# Mutations in a nanobody designed against a Bacteroidota response regulator

Target, a response regulator from Bacteroidota (possibly one domain of it): MAVKKIGTEIIKVKTGVEAIEACRNNPDIDLILMDIQMPVMDGYDATRQIRQFNKSVVIIAQTAFALSGEREKAIEVGCNDYISKPILKDKLLELIQKYFNN

Starting nanobody, numbered sequentially rather than by an antibody scheme: QVQLQESGGGLVQAGGSLRLSCAASGRGADMTIMAWFRQTPGKEREFVAAIFMRSGFTLYADSVKGRLTISRGNAKNTVSLQMNVLKPDDTAVYYCAAVRFDGTKRSAYWGQGTQVTVSS

This is the structural model for those sequences.
Amino acid sequence: MAVKKIGTEIIKVKTGVEAIEACRNNPDIDLILMDIQMPVMDGYDATRQIRQFNKSVVIIAQTAFALSGEREKAIEVGCNDYISKPILKDKLLELIQKYFNN
Amino acid sequence: QVQLQESGGGLVQAGGSLRLSCAASGRGADMTIMAWFRQTPGKEREFVAAIFMRSGFTLYADSVKGRLTISRGNAKNTVSLQMNVLKPDDTAVYYCAAVRFDGTKRSAYWGQGTQVTVSS
Repeated sequence: MAVKKIGTEIIKVKTGVEAIEACRNNPDIDLILMDIQMPVMDGYDATRQIRQFNKSVVIIAQTAFALSGEREKAIEVGCNDYISKPILKDKLLELIQKYFNN
Repeated sequence: QVQLQESGGGLVQAGGSLRLSCAASGRGADMTIMAWFRQTPGKEREFVAAIFMRSGFTLYADSVKGRLTISRGNAKNTVSLQMNVLKPDDTAVYYCAAVRFDGTKRSAYWGQGTQVTVSS
């Protein structure tokens, strides 16, 4: 399940196609928690397509497993970061804070 | 180069309010996330609040939730921190910070800070 943020709300989508359409229709989306393990290619394909028209949205890949090479593949496709499930508020906050470090 | 300028710091009595502002300027100042951090001498810099500039989505440290509110300002690439019910423990230098993403590339910027002093 792909998770995205619009304003103060989390809007969930079920497929990469839905994520792409949401980003096209709502240019204000600036954080996506992209589930790469529900049809895996769907999540990666969605990321590639979103990057064709939006380079500023933060895309964080989420996965149940910390598999070797998954982080590198997510970055190669256009994700900004990688986070393991379950996604706890504190874990997300810690990751966001690190973006301010040089 | 991007520059961040804080304003609005000062001396205030406990229980009072203060509003900080920060503006990002310069080439490439279209920021993805802007945030406030604070620091007292001898301690590490502490996260206070962040806001995603396009969506308005906000995140807060537990210690300040309900009392401090980050919001986008009227001018582009501007944020503010409304500080209510201030306590002496809120005394610190408050820093504005910002992050710009361009694809996978990330750039971070910091202001020089503004002093907030809360007296009892």

All structures and changes in binding below were computed, and none was measured.

## Trial 1

Mutating nanobody Val99 to Leu and Thr104 to Gly, both in CDR3, was predicted to destabilize the complex, and the starting design was retained. Leucine reached the same target residues as valine, Tyr99 and Phe100, whereas glycine only grazed target Gly78, against which threonine had rested. Elsewhere, nanobody Ser55 and Arg106 each lost a hydrogen bond, and Phe57 left target Lys5. Either the added bulk or a looser loop could have been responsible.

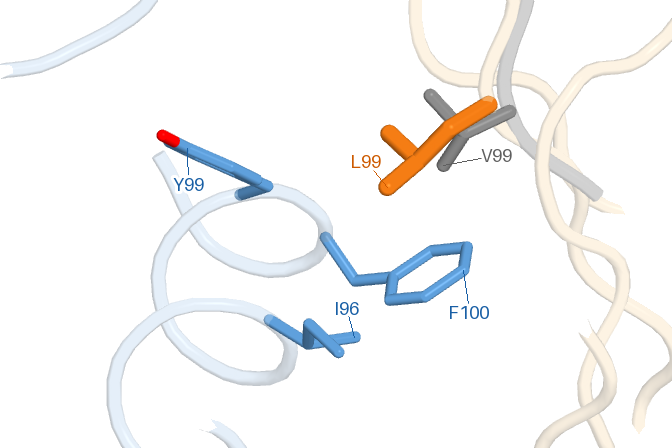
Val99 to Leu, with the old side chain in gray, the new one in orange, and target Ile96, Tyr99 and Phe100 in blue. Only one of the repeated predictions is pictured each time, with dashes for its possible hydrogen bonds; the discussion ignores those that don't recur across predictions.

## Trial 2

The CDR2 mutations Arg54 to Ala and Phe57 to Met left predicted stability essentially unchanged and were not kept. Alanine preserved the backbone hydrogen bond to target Asp30 but gave up arginine's contacts with target Asp28 and Ser56. Methionine lay against target Ile6 and Gly7 instead of Lys5. Either the lost contacts mattered little or the new ones offset them.

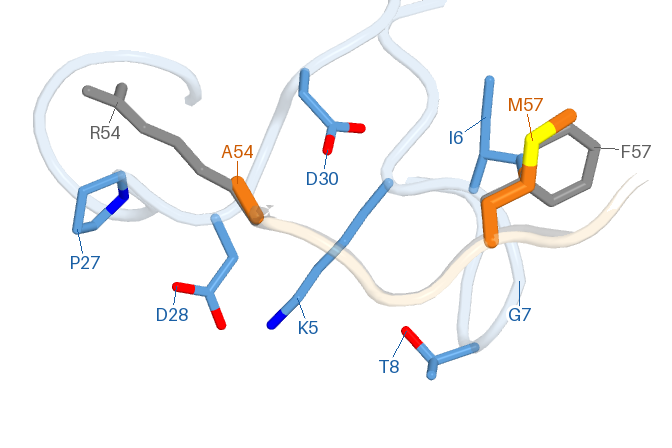
Arg54 to Ala and Phe57 to Met, with target Lys5, Ile6, Gly7, Asp28 and Asp30.

## Trial 3

Val99 to Trp with Asp102 to Ser, in CDR3, was predicted to destabilize the complex severely and was discarded. No reliable binding arrangement emerged. Valine had sat against target Tyr99 and Phe100, while aspartate only brushed target Lys55, so crowding by the large indole ring seemed the likelier cause.

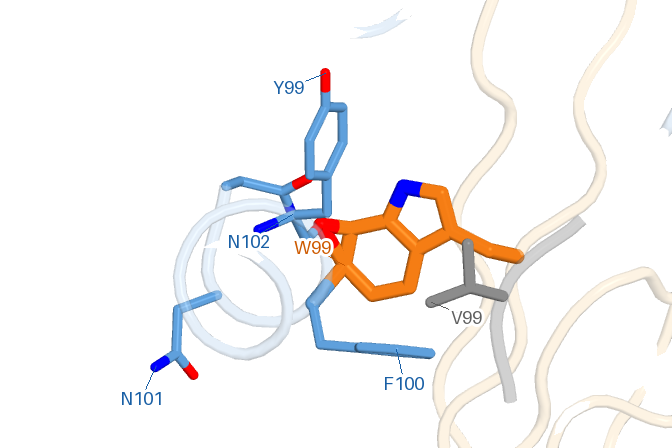
Val99 to Trp, with target Tyr99, Phe100, Asn101 and Asn102.

## Trial 4

Ile33 to Pro in CDR1 and Leu59 to Val in CDR2 were together predicted to stabilize the complex, and this variant became the best design so far. Proline maintained isoleucine's contact with target Phe100, while the shorter valine retained target Ile96 but lost Leu93. Nanobody Thr32 gained packing and a hydrogen bond with target Asp30, and nanobody Ala50 now met target Phe100. Proline restricts the backbone and may have positioned its neighbor Thr32, although neither mutation was tested alone.

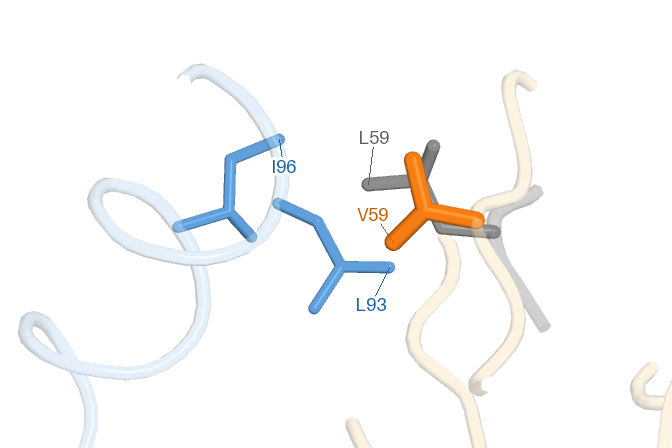
Leu59 to Val, with target Leu93 and Ile96.

## Trial 5

A large destabilization relative to the new best design was predicted for Ala35 to Tyr in CDR1 with Asp102 to Gln in CDR3. The variant could not be placed on the target with confidence and was dropped. Alanine's methyl group had touched target Phe100, probably leaving too little room for a tyrosine ring, whereas aspartate had made only a glancing contact with target Lys55.

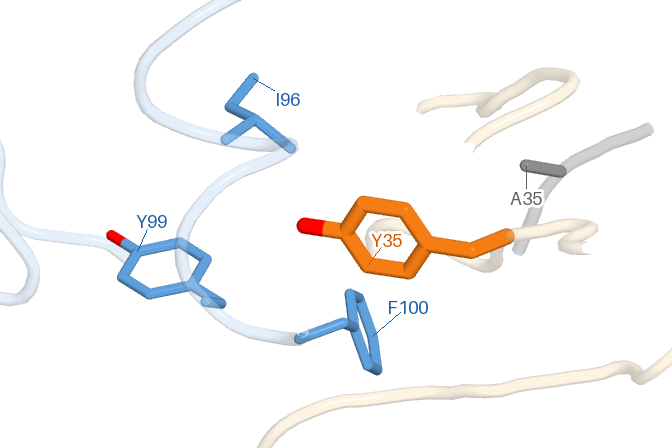
Ala35 to Tyr, with target Ile96, Tyr99 and Phe100.

## Trial 6

Changing Arg54 to His in CDR2 and Ala97 to Phe in CDR3 was predicted to destabilize the complex greatly, so neither was retained. Arginine had hydrogen-bonded to target Ser56 and the backbone of Pro27 and Ile29, and alanine had adjoined target Phe100. The new contacts were uncertain, but histidine lacks arginine's reach, and phenylalanine may have competed for the space occupied by the target's ring.

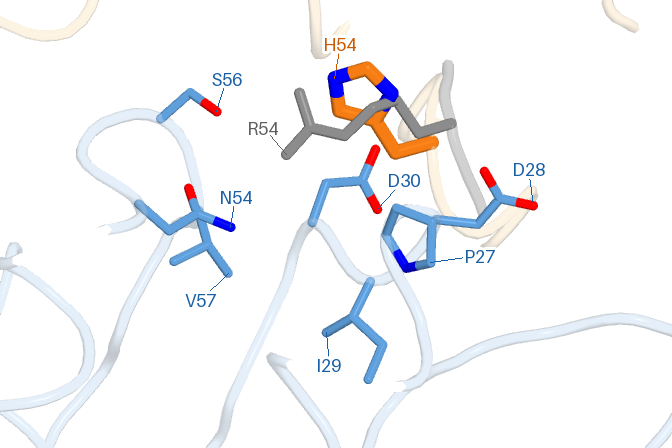
Arg54 to His, superimposed on the earlier design's pose, with target Pro27, Asp28, Ile29, Asp30 and Ser56.

## Trial 7

The CDR2 pair Ala50 to Gly and Phe52 to Glu was predicted to be strongly destabilizing and was set aside, having yielded no dependable structure. Phenylalanine had covered target Asp30, Leu31, Val58 and Ile96. Glutamate would bring a negative charge onto this largely hydrophobic patch, next to an aspartate, while glycine would remove the methyl group beside target Phe100.

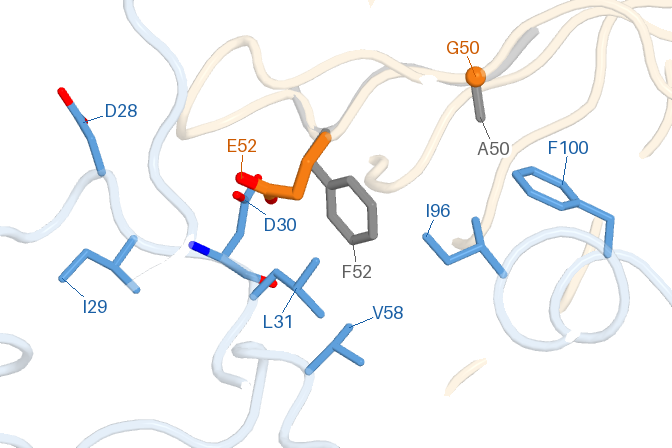
Phe52 to Glu and Ala50 to Gly, overlaid on the earlier design's pose, with target Asp30, Leu31, Val58, Ile96 and Phe100.

## Trial 8

Phe52 to Leu in CDR2, combined with Val99 to Ala in CDR3, was predicted to destabilize the complex sharply and was not adopted. The binding geometry was unresolved. Although hydrophobic, leucine may not have spanned target Leu31, Val58 and Ile96 as the flat ring had. Alanine also offered less surface than valine to target Tyr99 and Phe100, and this trial could not separate the two effects.

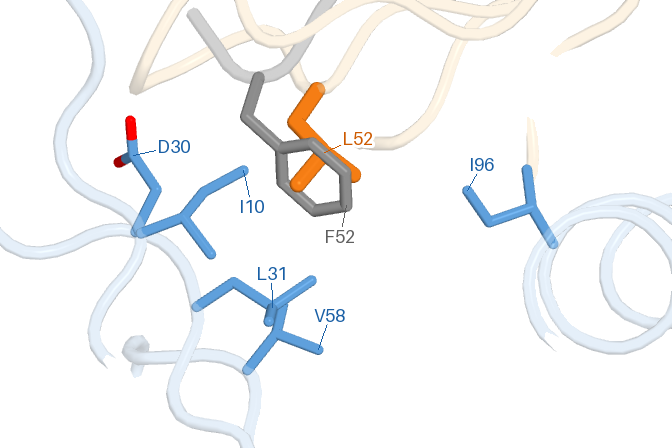
Phe52 to Leu, with target Asp30, Leu31, Val58 and Ile96.

## Trial 9

Val59 to Leu in CDR2, combined with Val99 to Ala in CDR3, was predicted to stabilize the complex, and both were carried forward alongside Pro33. The restored leucine added target Leu92 to its contact with Ile96, and nanobody Phe57 also reached Leu92. Alanine kept target Phe100 but lost Tyr99, while nanobody Ala50 and Phe101 parted from target Phe100 and Ser56, respectively. Better hydrophobic packing on the target helix may have outweighed these losses. Because Ala99 was acceptable here, Phe52 to Leu became the likelier cause of the outcome in trial 8.

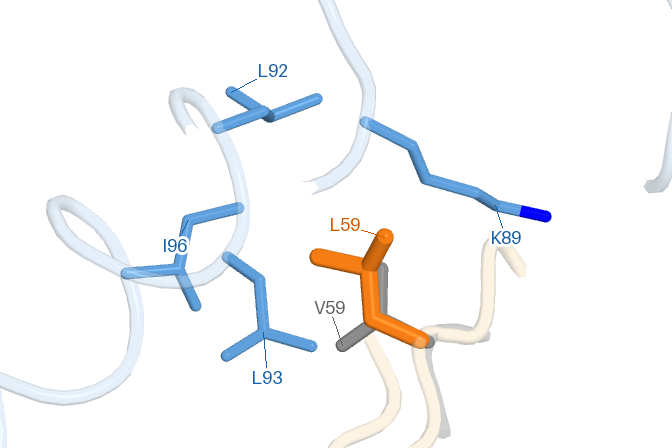
Val59 to Leu, with target Lys89, Leu92, Leu93 and Ile96.

## Trial 10

Against the updated best design, Arg54 to Leu in CDR2 and Ala98 to Gln in CDR3 were predicted to be highly destabilizing. The variant gave no trustworthy pose and was rejected. Leucine could not reproduce arginine's side-chain hydrogen bonds to target Pro27, Ile29 and Ser56, but neither could alanine, which was tolerated in trial 2. Leucine's shape, or glutamine's bulk where alanine had scarcely reached target Phe100, may have mattered more.

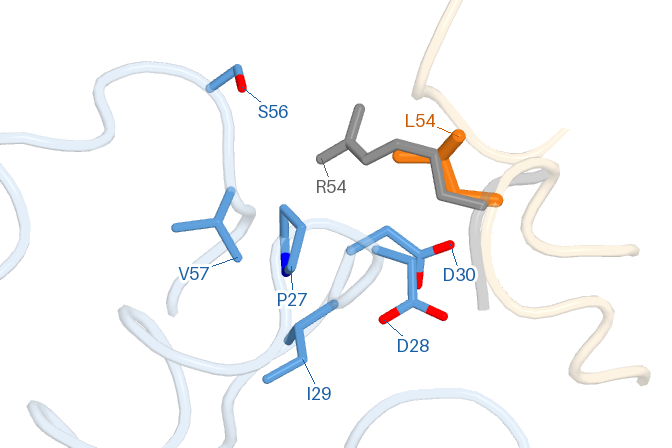
Arg54 to Leu, with target Pro27, Asp28, Ile29, Asp30 and Ser56.

## Trial 11

With Phe52 to Tyr in CDR2 and Arg106 to Gly in CDR3, the complex was predicted to be far less stable, and the best design so far stood. No convincing interface was modelled. Glycine removed a side chain that had lain against target Tyr99 and hydrogen-bonded to the backbone of Tyr99 and Asn101. Tyrosine may also have buried a polar hydroxyl among target Leu31, Val58 and Ile96.

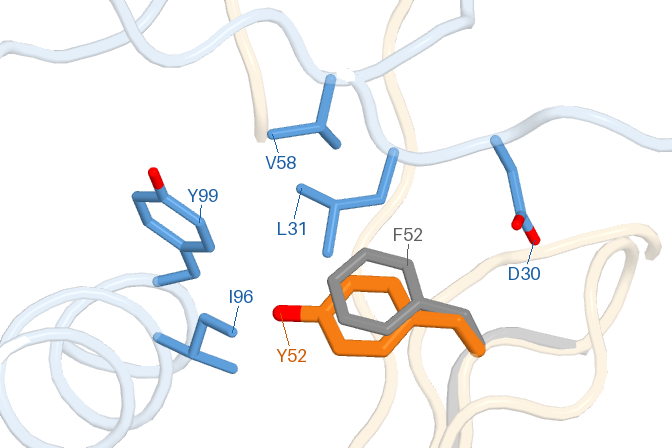
Phe52 to Tyr, placed on the earlier design's pose, with target Asp30, Leu31, Val58 and Ile96.

## Trial 12

Phe57 to Ile in CDR2 and Gly103 to Ser in CDR3 were predicted to destabilize the complex severely, leaving its geometry uncertain, and were discarded. Phenylalanine had contacted target Leu31 and Leu92, which the shorter, branched isoleucine might not reach. Glycine's backbone had hydrogen-bonded to target Lys55 and Asn80, possibly through a conformation that disfavors any side chain.

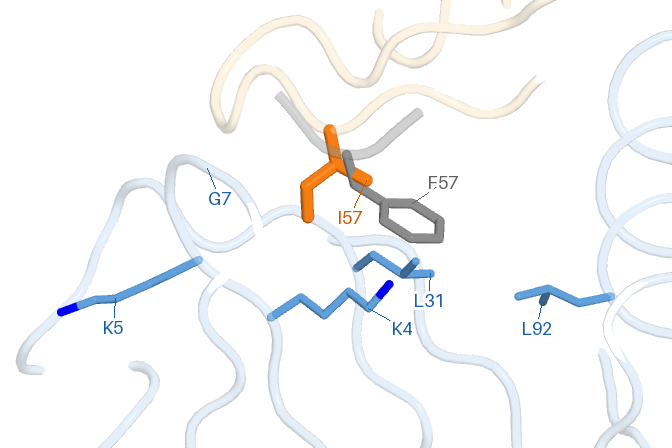
Phe57 to Ile, with target Lys5, Leu31 and Leu92.

## Trial 13

The CDR3 mutations Ala99 to Leu and Thr104 to Gly were predicted to destabilize the complex greatly and were not kept. Leucine regained target Tyr99, but glycine lost the packing against target Gly78. Nanobody Thr32 and Ala108 lost packing with target Asp30 and Phe100, respectively, and nanobody Arg106 shifted a hydrogen bond from target Asn101 to Asn102. These mixed changes did not readily explain so large an effect. As in trial 1, leucine and glycine arrived together, so neither could be singled out.

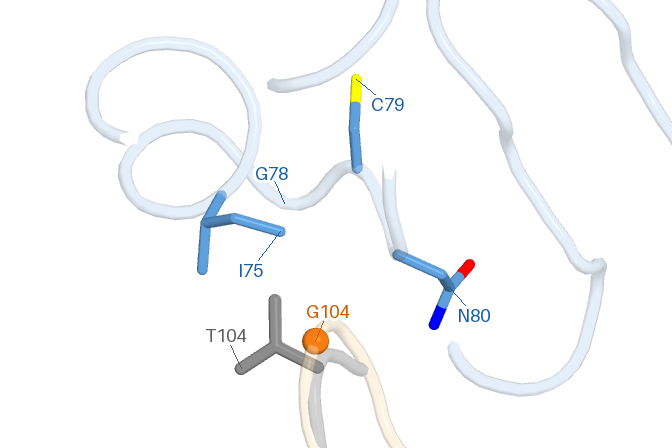
Thr104 to Gly, with target Ile75, Gly78, Cys79 and Asn80.

## Trial 14

Strong destabilization was predicted for Ser55 to Phe in CDR2 with Ala97 to Asn in CDR3, and the pair was dropped. The nanobody could no longer be positioned reliably. Serine had formed backbone hydrogen bonds with target Gly7, Asp28 and Asp30, and its hydroxyl also bonded to Asp30. Phenylalanine lacks that hydroxyl, while asparagine would put a larger, polar group against target Phe100.

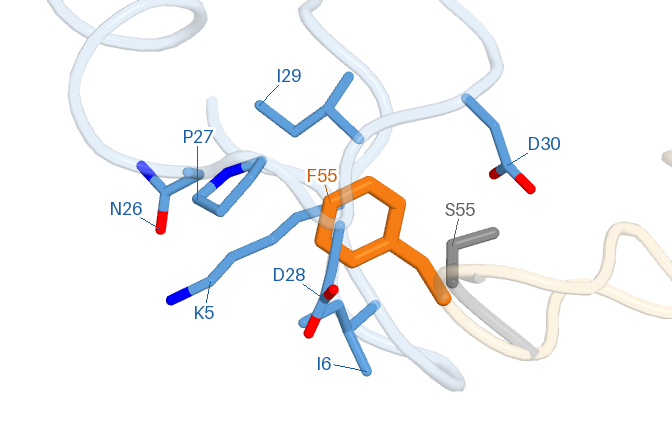
Ser55 to Phe, superimposed on the earlier design's pose, with target Lys5, Asp28 and Asp30.

## Trial 15

Arg54 to Glu and Phe57 to Leu, both in CDR2, were predicted to destabilize the complex sharply and were rejected. In the absence of a credible structure, charge repulsion offered a plausible explanation, since glutamate replaced a positive side chain beside target Asp28 and Asp30. Leucine may also have covered target Leu31 and Leu92 less well than phenylalanine.

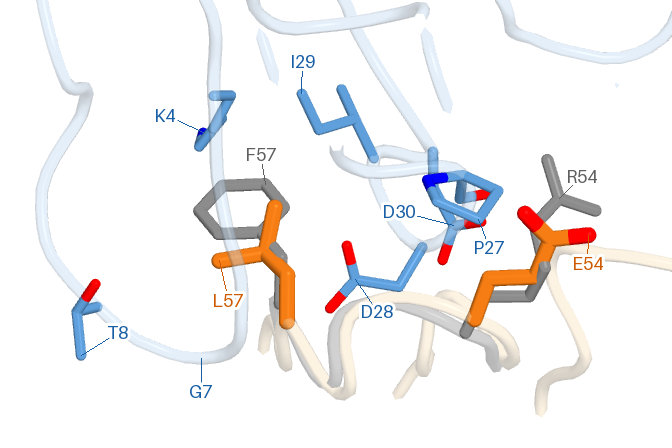
Arg54 to Glu and Phe57 to Leu, with target Gly7, Asp28 and Asp30.

## Trial 16

Introducing Thr32 to Lys in CDR1 and Ser55 to Tyr in CDR2 was predicted to be strongly destabilizing, and neither was adopted. Lysine still touched target Asp30 but hydrogen-bonded to target Ser56 instead, while nanobody Arg54 lost its own bond to Ser56. Tyrosine kept the backbone bond to target Asp30 but lost serine's side-chain bond and its backbone pairing with target Gly7 and Asp28. The polar network around Asp30 thus appeared to suit short hydroxyl-bearing side chains.

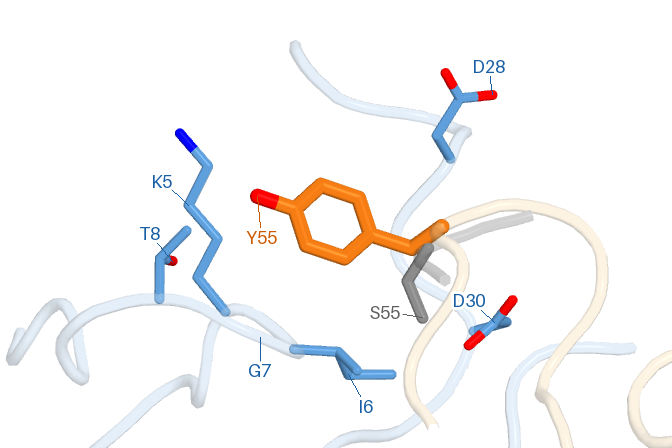
Ser55 to Tyr, with target Gly7, Asp28 and Asp30.

## Trial 17

Asp102 to Ser and Ala108 to Ser, in CDR3, were predicted to have a roughly neutral effect, so the best design so far was retained. Position 102 remained at the margin of target Lys55. Ser108 kept the contact with target Phe100 and added hydrogen bonds to Asn102 and the backbone of Phe100 and Asn101, while nanobody Phe57 lost target Leu92. The new bonds at the end of the target chain may have done little more than replace bonds to water.

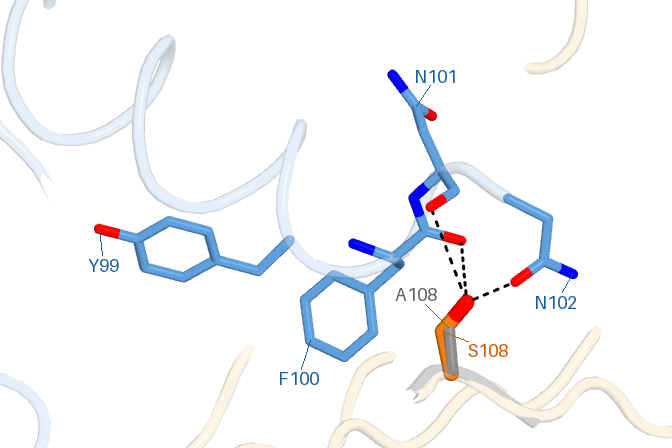
Ala108 to Ser, with target Tyr99, Phe100, Asn101 and Asn102.

## Final design and target preferences

The best design overall came from trial 9: QVQLQESGGGLVQAGGSLRLSCAASGRGADMTPMAWFRQTPGKEREFVAAIFMRSGFTLYADSVKGRLTISRGNAKNTVSLQMNVLKPDDTAVYYCAAARFDGTKRSAYWGQGTQVTVSS

It differed from the start by Ile33 to Pro and Val99 to Ala, position 59 having returned to leucine. Its interface was modelled with confidence, and the complex was predicted to be more stable than the starting one.

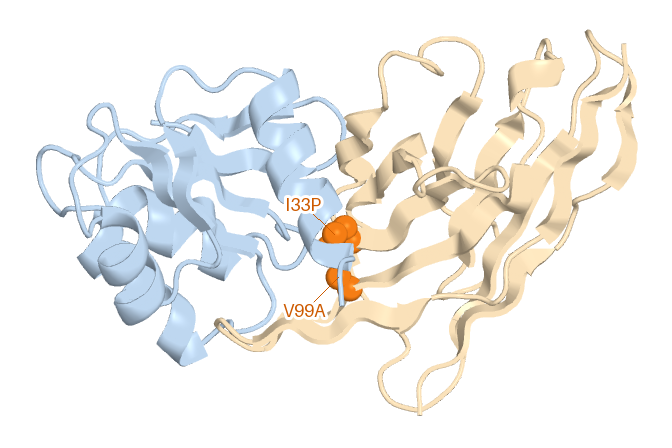
The final complex, with the target in pale blue, the nanobody in pale orange, and its altered side chains, Pro33 and Ala99, as orange spheres.

Because mutations came in pairs, preferences at single positions remained inferences. The predictions favored a hydrophobic pocket for target Phe100, lined by small nanobody residues (Pro33, Ala35, Ala97, Ala99 and Ala108) and the framework aromatics Phe37 and Trp110. They also favored nanobody Phe52 over target Leu31, Val58 and Ile96, with hydrophobic side chains at 47, 57 and 59 along the adjoining helix.

The preferred polar contacts came from nanobody Thr32, Ser55 and the CDR2 backbone around target Asp30, with arginine or alanine tolerated at 54. In CDR3, the best design kept Phe101 and Arg106 against target Tyr99, and Gly103 and Thr104 beside target Asn80 and Gly78. The predictions disfavored variants that enlarged nanobody positions 35, 97 or 99, replaced Phe52, put an aromatic ring at 55, or placed a negative charge at 54 beside the target's acidic loop.